# Substitutions in a minibinder against a YwpF-like protein

The target was a YwpF-like protein from Bacillales. Its binding site comprised β-strands and adjoining loops, where hydrophobic side chains lay among acidic residues and lysines.

Target sequence: MKTFKLISLQVVEEDGLKEIALDDGLIINKEDEYSNWLIEAYTDKSYTRYFSDALDQQKELVVQAVITKKENDPAAFVTRVSSIKELENHISVLLEGSLKRTKSDYAELLLDSLLQSGMEGDVLLNEFKTKMKSKPGLAAVKK

Starting sequence of the 70-residue minibinder: SLLREVLAIVEKLSEKQYRKYAVKLYNRYAGVDDPDEDPEAYYLKTLAKRAINDGTPRSDFIFLIKAVVQ

In silico complex, binder last:
Amino acid sequence: MKTFKLISLQVVEEDGLKEIALDDGLIINKEDEYSNWLIEAYTDKSYTRYFSDALDQQKELVVQAVITKKENDPAAFVTRVSSIKELENHISVLLEGSLKRTKSDYAELLLDSLLQSGMEGDVLLNEFKTKMKSKPGLAAVKK
Amino acid sequence: SLLREVLAIVEKLSEKQYRKYAVKLYNRYAGVDDPDEDPEAYYLKTLAKRAINDGTPRSDFIFLIKAVVQ
């Protein structure tokens, strides 16, 4: 298994990102057959109703987590609340889930767009190199 | 594994014995600061610290270890 410091946690909601104010947090890659991840949010007891409602409804929570260092880009996870443990001054919320598959990186999407436009050989290679430098929007490339 | 060894020990303890054992665990692993270096010891340190400072019951301590190893 791998253990990481959970720096920040946000829940993706209809109207934007809900920040979960952490007093502490851990994220664990179990490295098991099913690629399960565990996210522990150690928070103020004021979060009890929010997470209890999600648990009772078996609600899917898409979360963004900054891991290890605050400078890192967020990783997204598709999770469900597994448990809520009430302690003297905090709650320990356990989320279970998987890393949300990252969309293909820009290079793969660009290459696919150029191939769909019928480019081949040296023309494809030169156009790919040029556009990897400028990184235009993929809708513009498809045209 | 370290987590499974600790689990086997704590499962045999009373609540009072667990409280004393949590202090021993924290003292043993207090120097573990990098989860990459020793992931299981870092997790145990964290759980033990909360048992001391936030009163984690023995049953919840067991549950949190089982969630990782099972």

Each round compared a single binder substitution with the incumbent, the best design up to that point. All structures and binding effects described here were predicted computationally, and none was measured.

## Round 1: P57G

Of the starting design and the P57G variant, the former was by far the better predicted binder. Pro57, in a binder loop, only grazed target Leu87, yet the variant could not be placed reliably. Glycine's flexibility may have loosened a loop that positioned neighbouring interface residues.

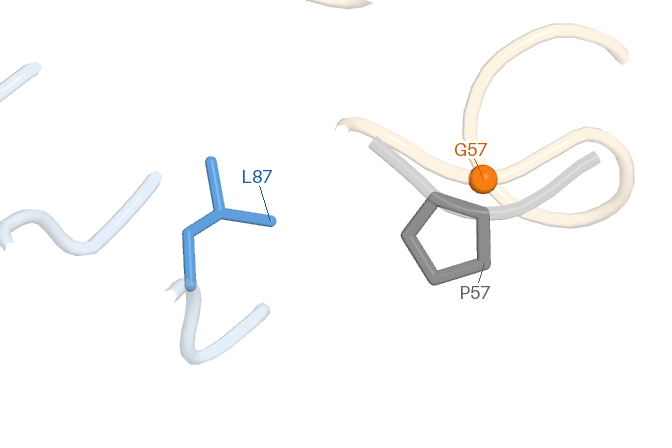
P57G beside target Leu87, with the old side chain in gray, the new in orange and target residues in blue. Dashes in these pictures mark polar contacts in a single prediction; a bond that most other predictions lack is treated as absent in the text.

## Round 2: A67N

For A67N, the predicted verdict was a large loss. Ala67, in helix 4, had hydrogen-bonded through its backbone to target Lys30, and the variant had no dependable binding geometry. Since asparagine offers the same backbone, its bulk or polarity was probably responsible.

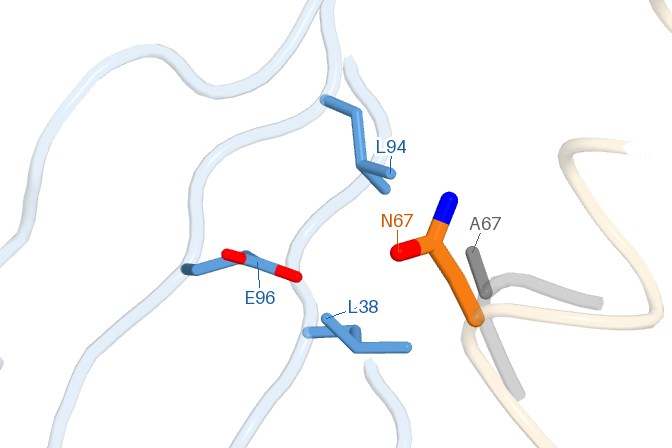
A67N with target Leu38, Leu94 and Glu96.

## Round 3: F63L

With F63L, the binder was expected to bind far worse. Phe63, in helix 4, had rested against target Ser83 and Lys85, whereas leucine yielded no convincing complex. Hydrophobicity alone seemed unable to replace the broad, flat ring.

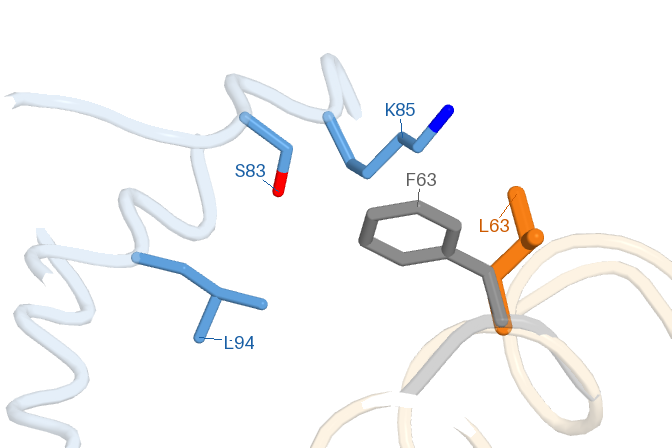
F63L with target Ser83, Lys85 and Leu94.

## Round 4: D60E

Modelled binding strength for D60E was far below the incumbent's. Asp60, in helix 4, had formed a salt bridge with target Lys85. The longer glutamate contacted target Lys85 and Leu87 and hydrogen-bonded to Ser92, but lost the bridge and approached target Glu40. Exchanging attraction for repulsion probably outweighed the added contacts.

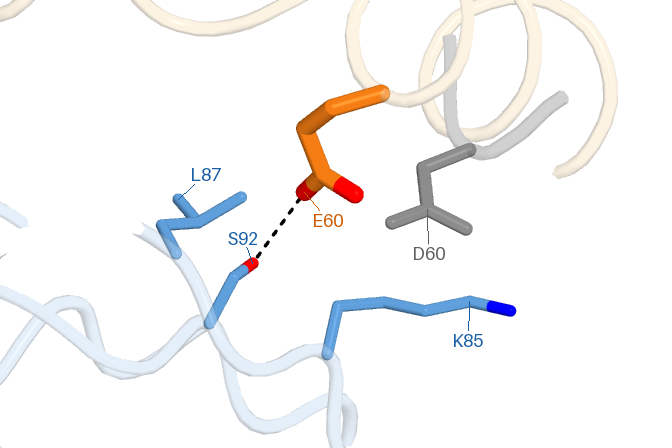
D60E with target Lys85, Leu87 and Ser92.

## Round 5: P35N

Computed against the incumbent, P35N was strongly negative for binding. The binder's loop residue Pro35 had lain along target Thr3, Phe4 and Lys5, and with asparagine the binder's placement became uncertain. Proline plausibly supplied both a nonpolar surface and a rigid backbone against this strand.

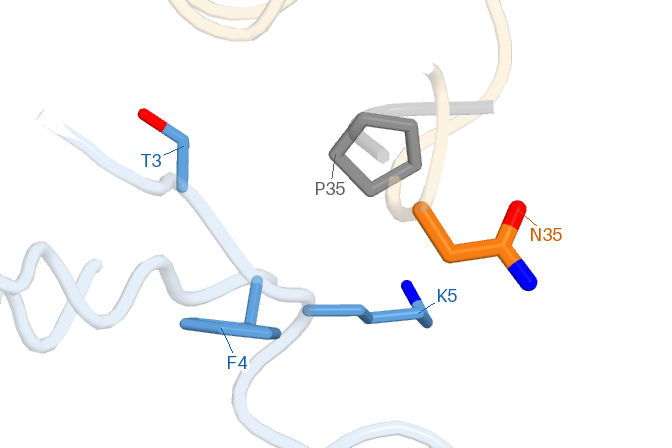
P35N with target Thr3, Phe4 and Lys5.

## Round 6: Q70E

Taken on its own, Q70E was predicted to favor binding, and it was carried forward. The binder's terminal Gln70 had made a backbone hydrogen bond to target Lys30, which glutamate merely brushed. These contacts did not explain the gain, although longer-range attraction to the lysine may have contributed.

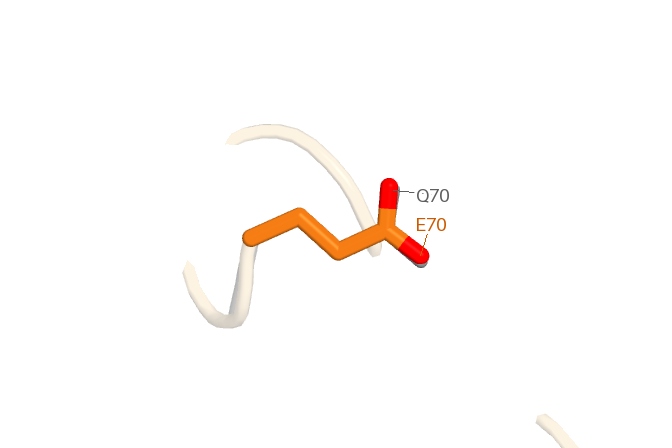
Q70E, with no target residue near enough to be drawn.

## Round 7: V68M

Between the new incumbent and its V68M variant, the prediction strongly preferred the incumbent. Val68, in helix 4, had nestled against target Met1 and Ile28, while methionine left the complex poorly defined. This hydrophobic patch may have suited a compact, branched side chain better than a long, flexible one.

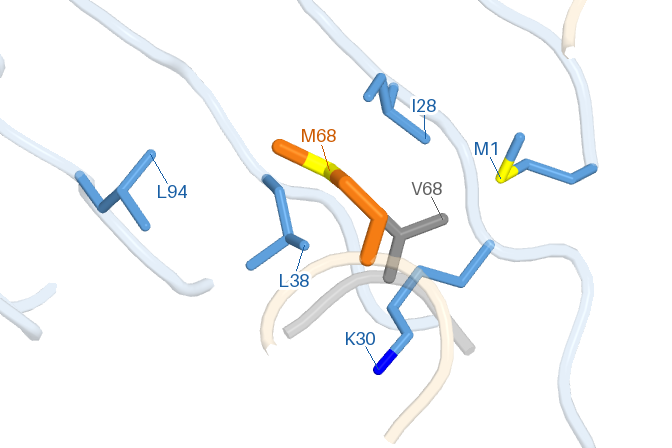
V68M with target Met1, Ile28, Lys30, Leu38 and Leu94.

## Round 8: E70R

E70R registered as a loss in predicted binding. Both glutamate and arginine made only marginal contact with target Lys30, so packing offered no explanation. A positive side chain at the binder's terminus may have been repelled by the lysine.

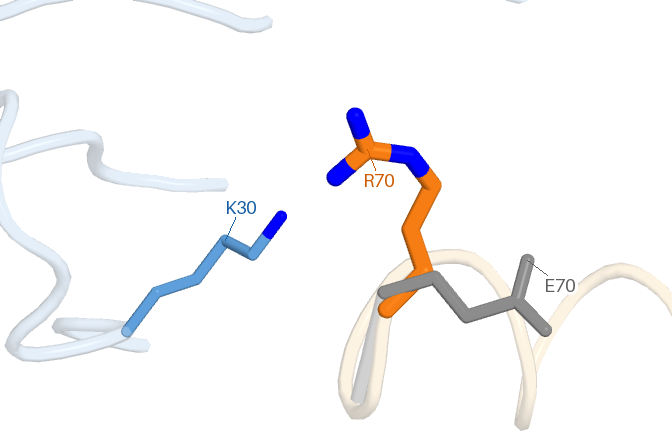
E70R beside target Lys30.

## Round 9: F63N

Introducing F63N was predicted to make binding much worse. Where the ring had covered target Ser83 and Lys85, asparagine scarcely reached Lys85, and new packing between binder Pro39 and target Thr3 did not compensate. Together with the leucine result, this suggested a need for a large aromatic surface.

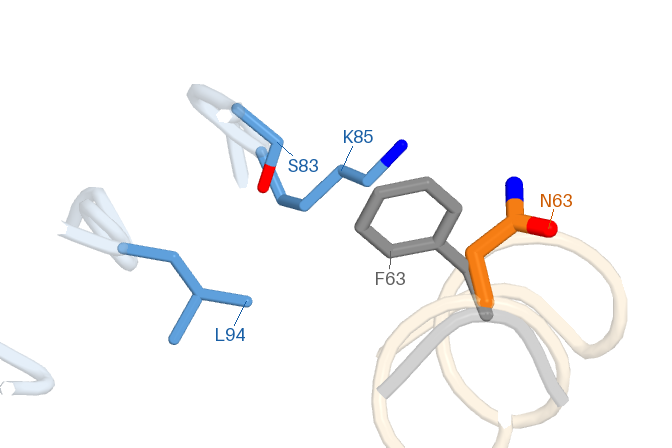
F63N with target Ser83, Lys85 and Leu94.

## Round 10: Y42H

Predicted affinity for Y42H was much lower than for the incumbent. Binder Tyr42, in helix 3, had leaned on target Lys5 and Leu26, whereas histidine met Thr3 instead. Binder Asp36 gained a salt bridge to target Lys2, but binder Leu3 and Pro35 lost contacts near the target's N-terminus. The smaller, more polar ring apparently shifted this edge of the interface.

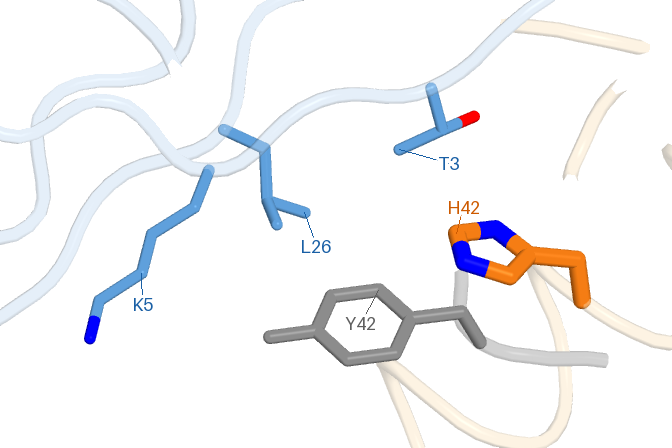
Y42H with target Thr3, Lys5 and Leu26.

## Round 11: D36E

The computed outcome of D36E was positive for binding, and the variant became the incumbent. Asp36, in a binder loop, had only skimmed target Thr3 and Phe4. Glutamate packed against Phe4, as did the adjacent binder Pro35. The extra methylene probably provided the reach to engage this aromatic residue without altering charge.

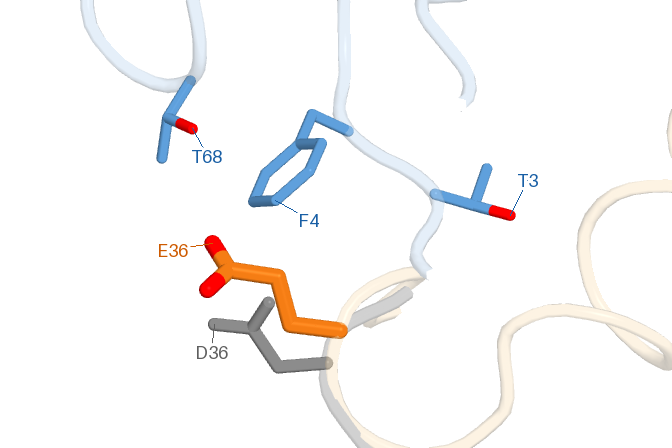
D36E with target Thr3, Phe4 and Thr68.

## Round 12: L64I

By itself, L64I appeared to disfavor binding heavily in the prediction. Leu64, in helix 4, had packed against target Leu94, and no trustworthy arrangement emerged with isoleucine. Because the two are isomers, shape was the likely cause: branching nearer the backbone can disturb both packing and helix stability.

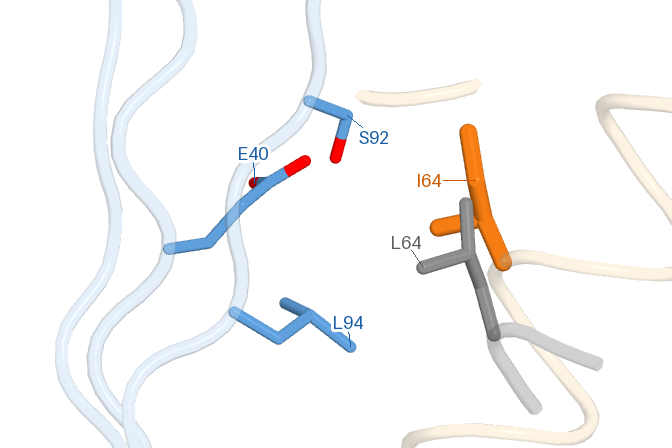
L64I with target Glu40, Ser92 and Leu94.

## Round 13: T56M

Of the incumbent and the T56M variant, the better predicted binder was the variant, which was retained. Both side chains at this loop position contacted target Leu87, but methionine's longer nonpolar chain plausibly suited the leucine better. Binder Arg50 also gained packing against target Asp24 and Leu87. The improvement came although binder Leu64 parted from target Leu94 and binder Asp54 approached the like-charged target Glu88.

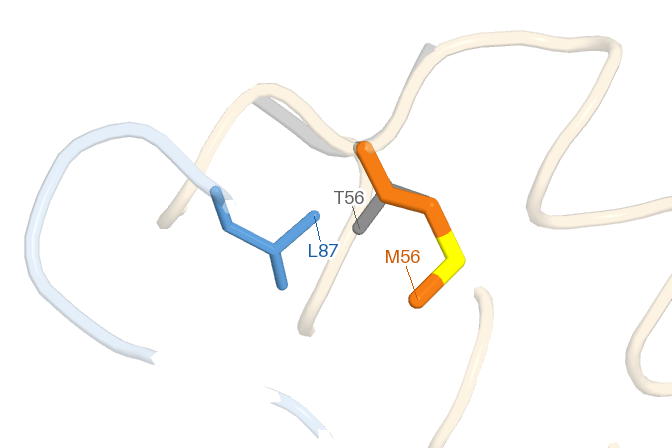
T56M beside target Leu87.

## Round 14: D60A

The computed verdict on D60A was a heavy loss. Alanine still touched target Lys85 but could not form aspartate's salt bridge, and binder Asp33 and Pro35 lost contacts elsewhere. Both replacements of Asp60 thus broke the bridge, pointing to a charge pair that required precise placement.

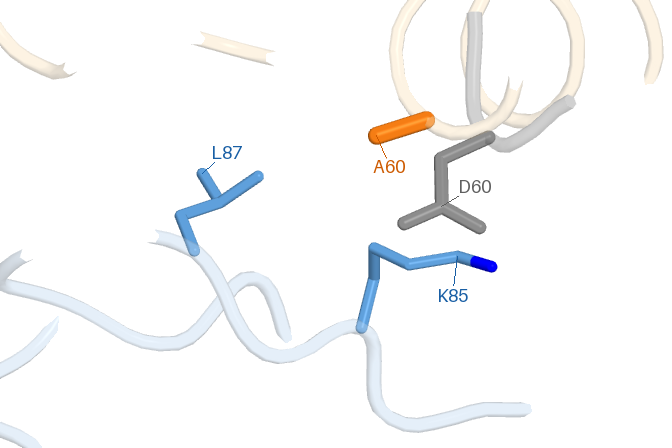
D60A with target Lys85 and Leu87.

## Round 15: T46Y

With T46Y, the binder was expected to bind about equally well, so the incumbent stood. Thr46, in helix 3, had contacted target Leu26. Tyrosine additionally reached target Asp24, Gly25 and Glu40, hydrogen-bonding to Glu40 and the Gly25 backbone. However, binder Arg50 lost its salt bridge to that glutamate, and binder Pro39 its backbone hydrogen bond to target Thr3. The gains and losses seemingly cancelled.

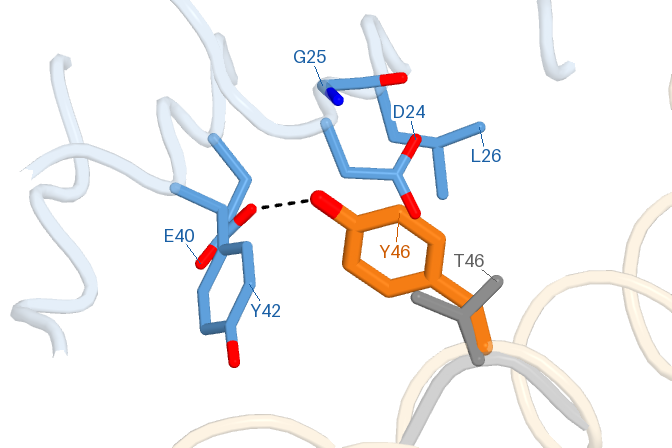
T46Y with target Asp24, Gly25, Leu26, Glu40 and Tyr42.

## Round 16: E70Q

Modelled binding strength for the reversion E70Q was roughly level with the incumbent's, and Glu70 was kept. Neither residue made appreciable contact with target Lys30. Glutamate's earlier advantage was therefore not evident in this background, a difference the contacts left unexplained.

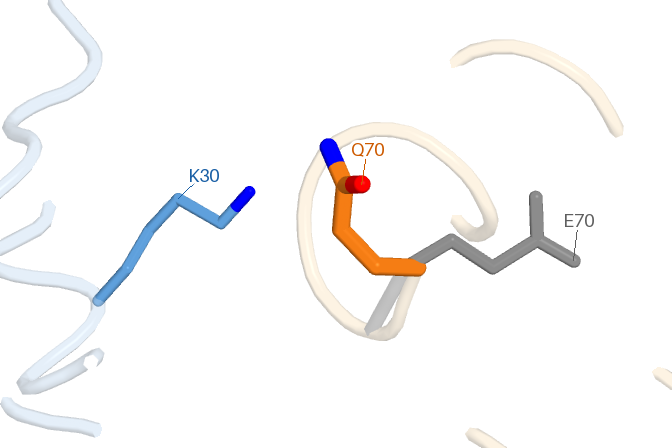
E70Q beside target Lys30.

## Round 17: P35E

Relative to the incumbent, P35E was computed to be sharply negative for binding. Glutamate kept proline's contacts with target Phe4 and Lys5 but lost Thr3. Binder Asp33 also lost its backbone hydrogen bond to target Lys5, and binder Glu36 its packing against target Phe4. As with asparagine, removing proline may have disorganized the loop.

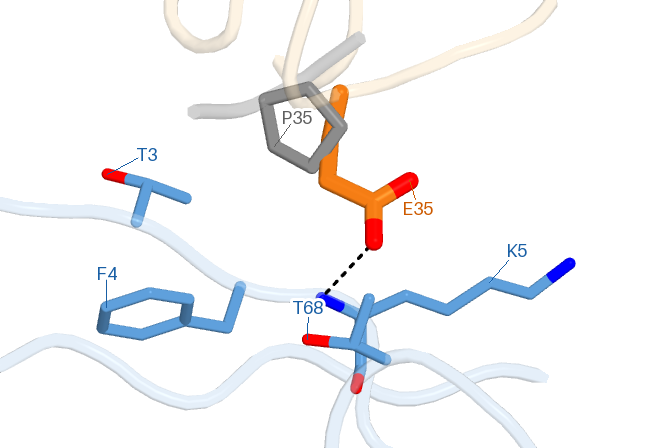
P35E with target Thr3, Phe4, Lys5 and Thr68.

## Round 18: D54T

Considered alone, D54T was predicted to disfavor binding strongly. Asp54, in helix 3, had hydrogen-bonded to target Tyr42 and His90 and to the backbone of the target's Glu88–His90 loop. Threonine retained only the contact with target Leu87. Losing this network probably cost much more than was saved by relieving repulsion from target Glu88.

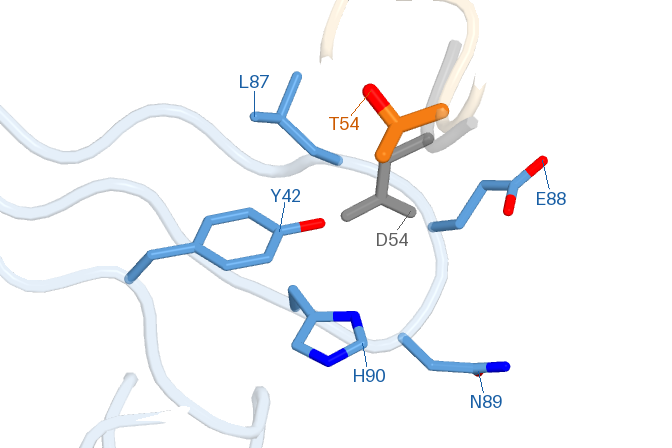
D54T with target Tyr42, Leu87, Glu88, Asn89 and His90.

## The design carrying D36E, T56M and Q70E

The best design overall combined D36E, T56M and Q70E. It was predicted to bind far better than the start, and its confidently modelled interface included a hydrogen bond between binder Glu36 and target Thr68.

Final sequence: SLLREVLAIVEKLSEKQYRKYAVKLYNRYAGVDDPEEDPEAYYLKTLAKRAINDGMPRSDFIFLIKAVVE

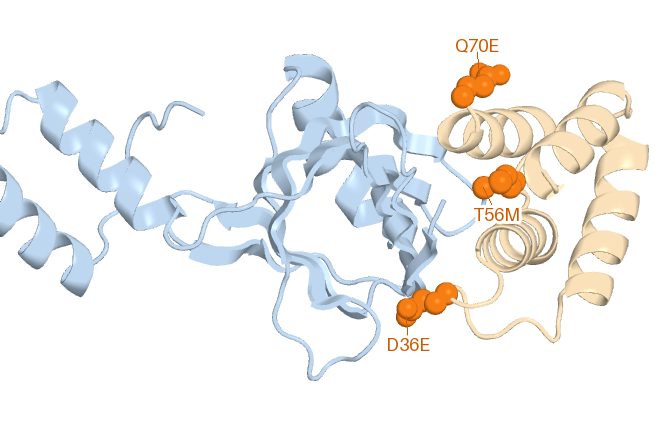
The final complex, with the target in pale blue, the binder in pale orange and the side chains changed by D36E, T56M and Q70E as orange spheres.

## What the target wanted from a binder

The predictions favored precisely placed polar anchors: binder Asp54 against target Tyr42 and the Glu88–His90 loop, and binder Asp60 against target Lys85. Binder Arg50 bridged target Asp24 and Glu40, although it was never varied. Around these anchors, the preferred binder residues were a rigid proline at 35, aromatic tyrosine at 42 and phenylalanine at 63, leucine at 64, and compact alanine and valine at 67 and 68.

Longer side chains were favored at two binder loop positions, glutamate at 36 beside target Phe4 and methionine at 56 beside target Leu87. Position 46 accepted threonine or tyrosine, and position 70 ultimately accepted glutamate or glutamine. The predictions argued against arginine at 70, replacing Pro35 or Pro57, shrinking the aromatics at 42 and 63, or disturbing the anchoring aspartates. On the binding face of helix 4, even conservative substitutions carried a large predicted cost.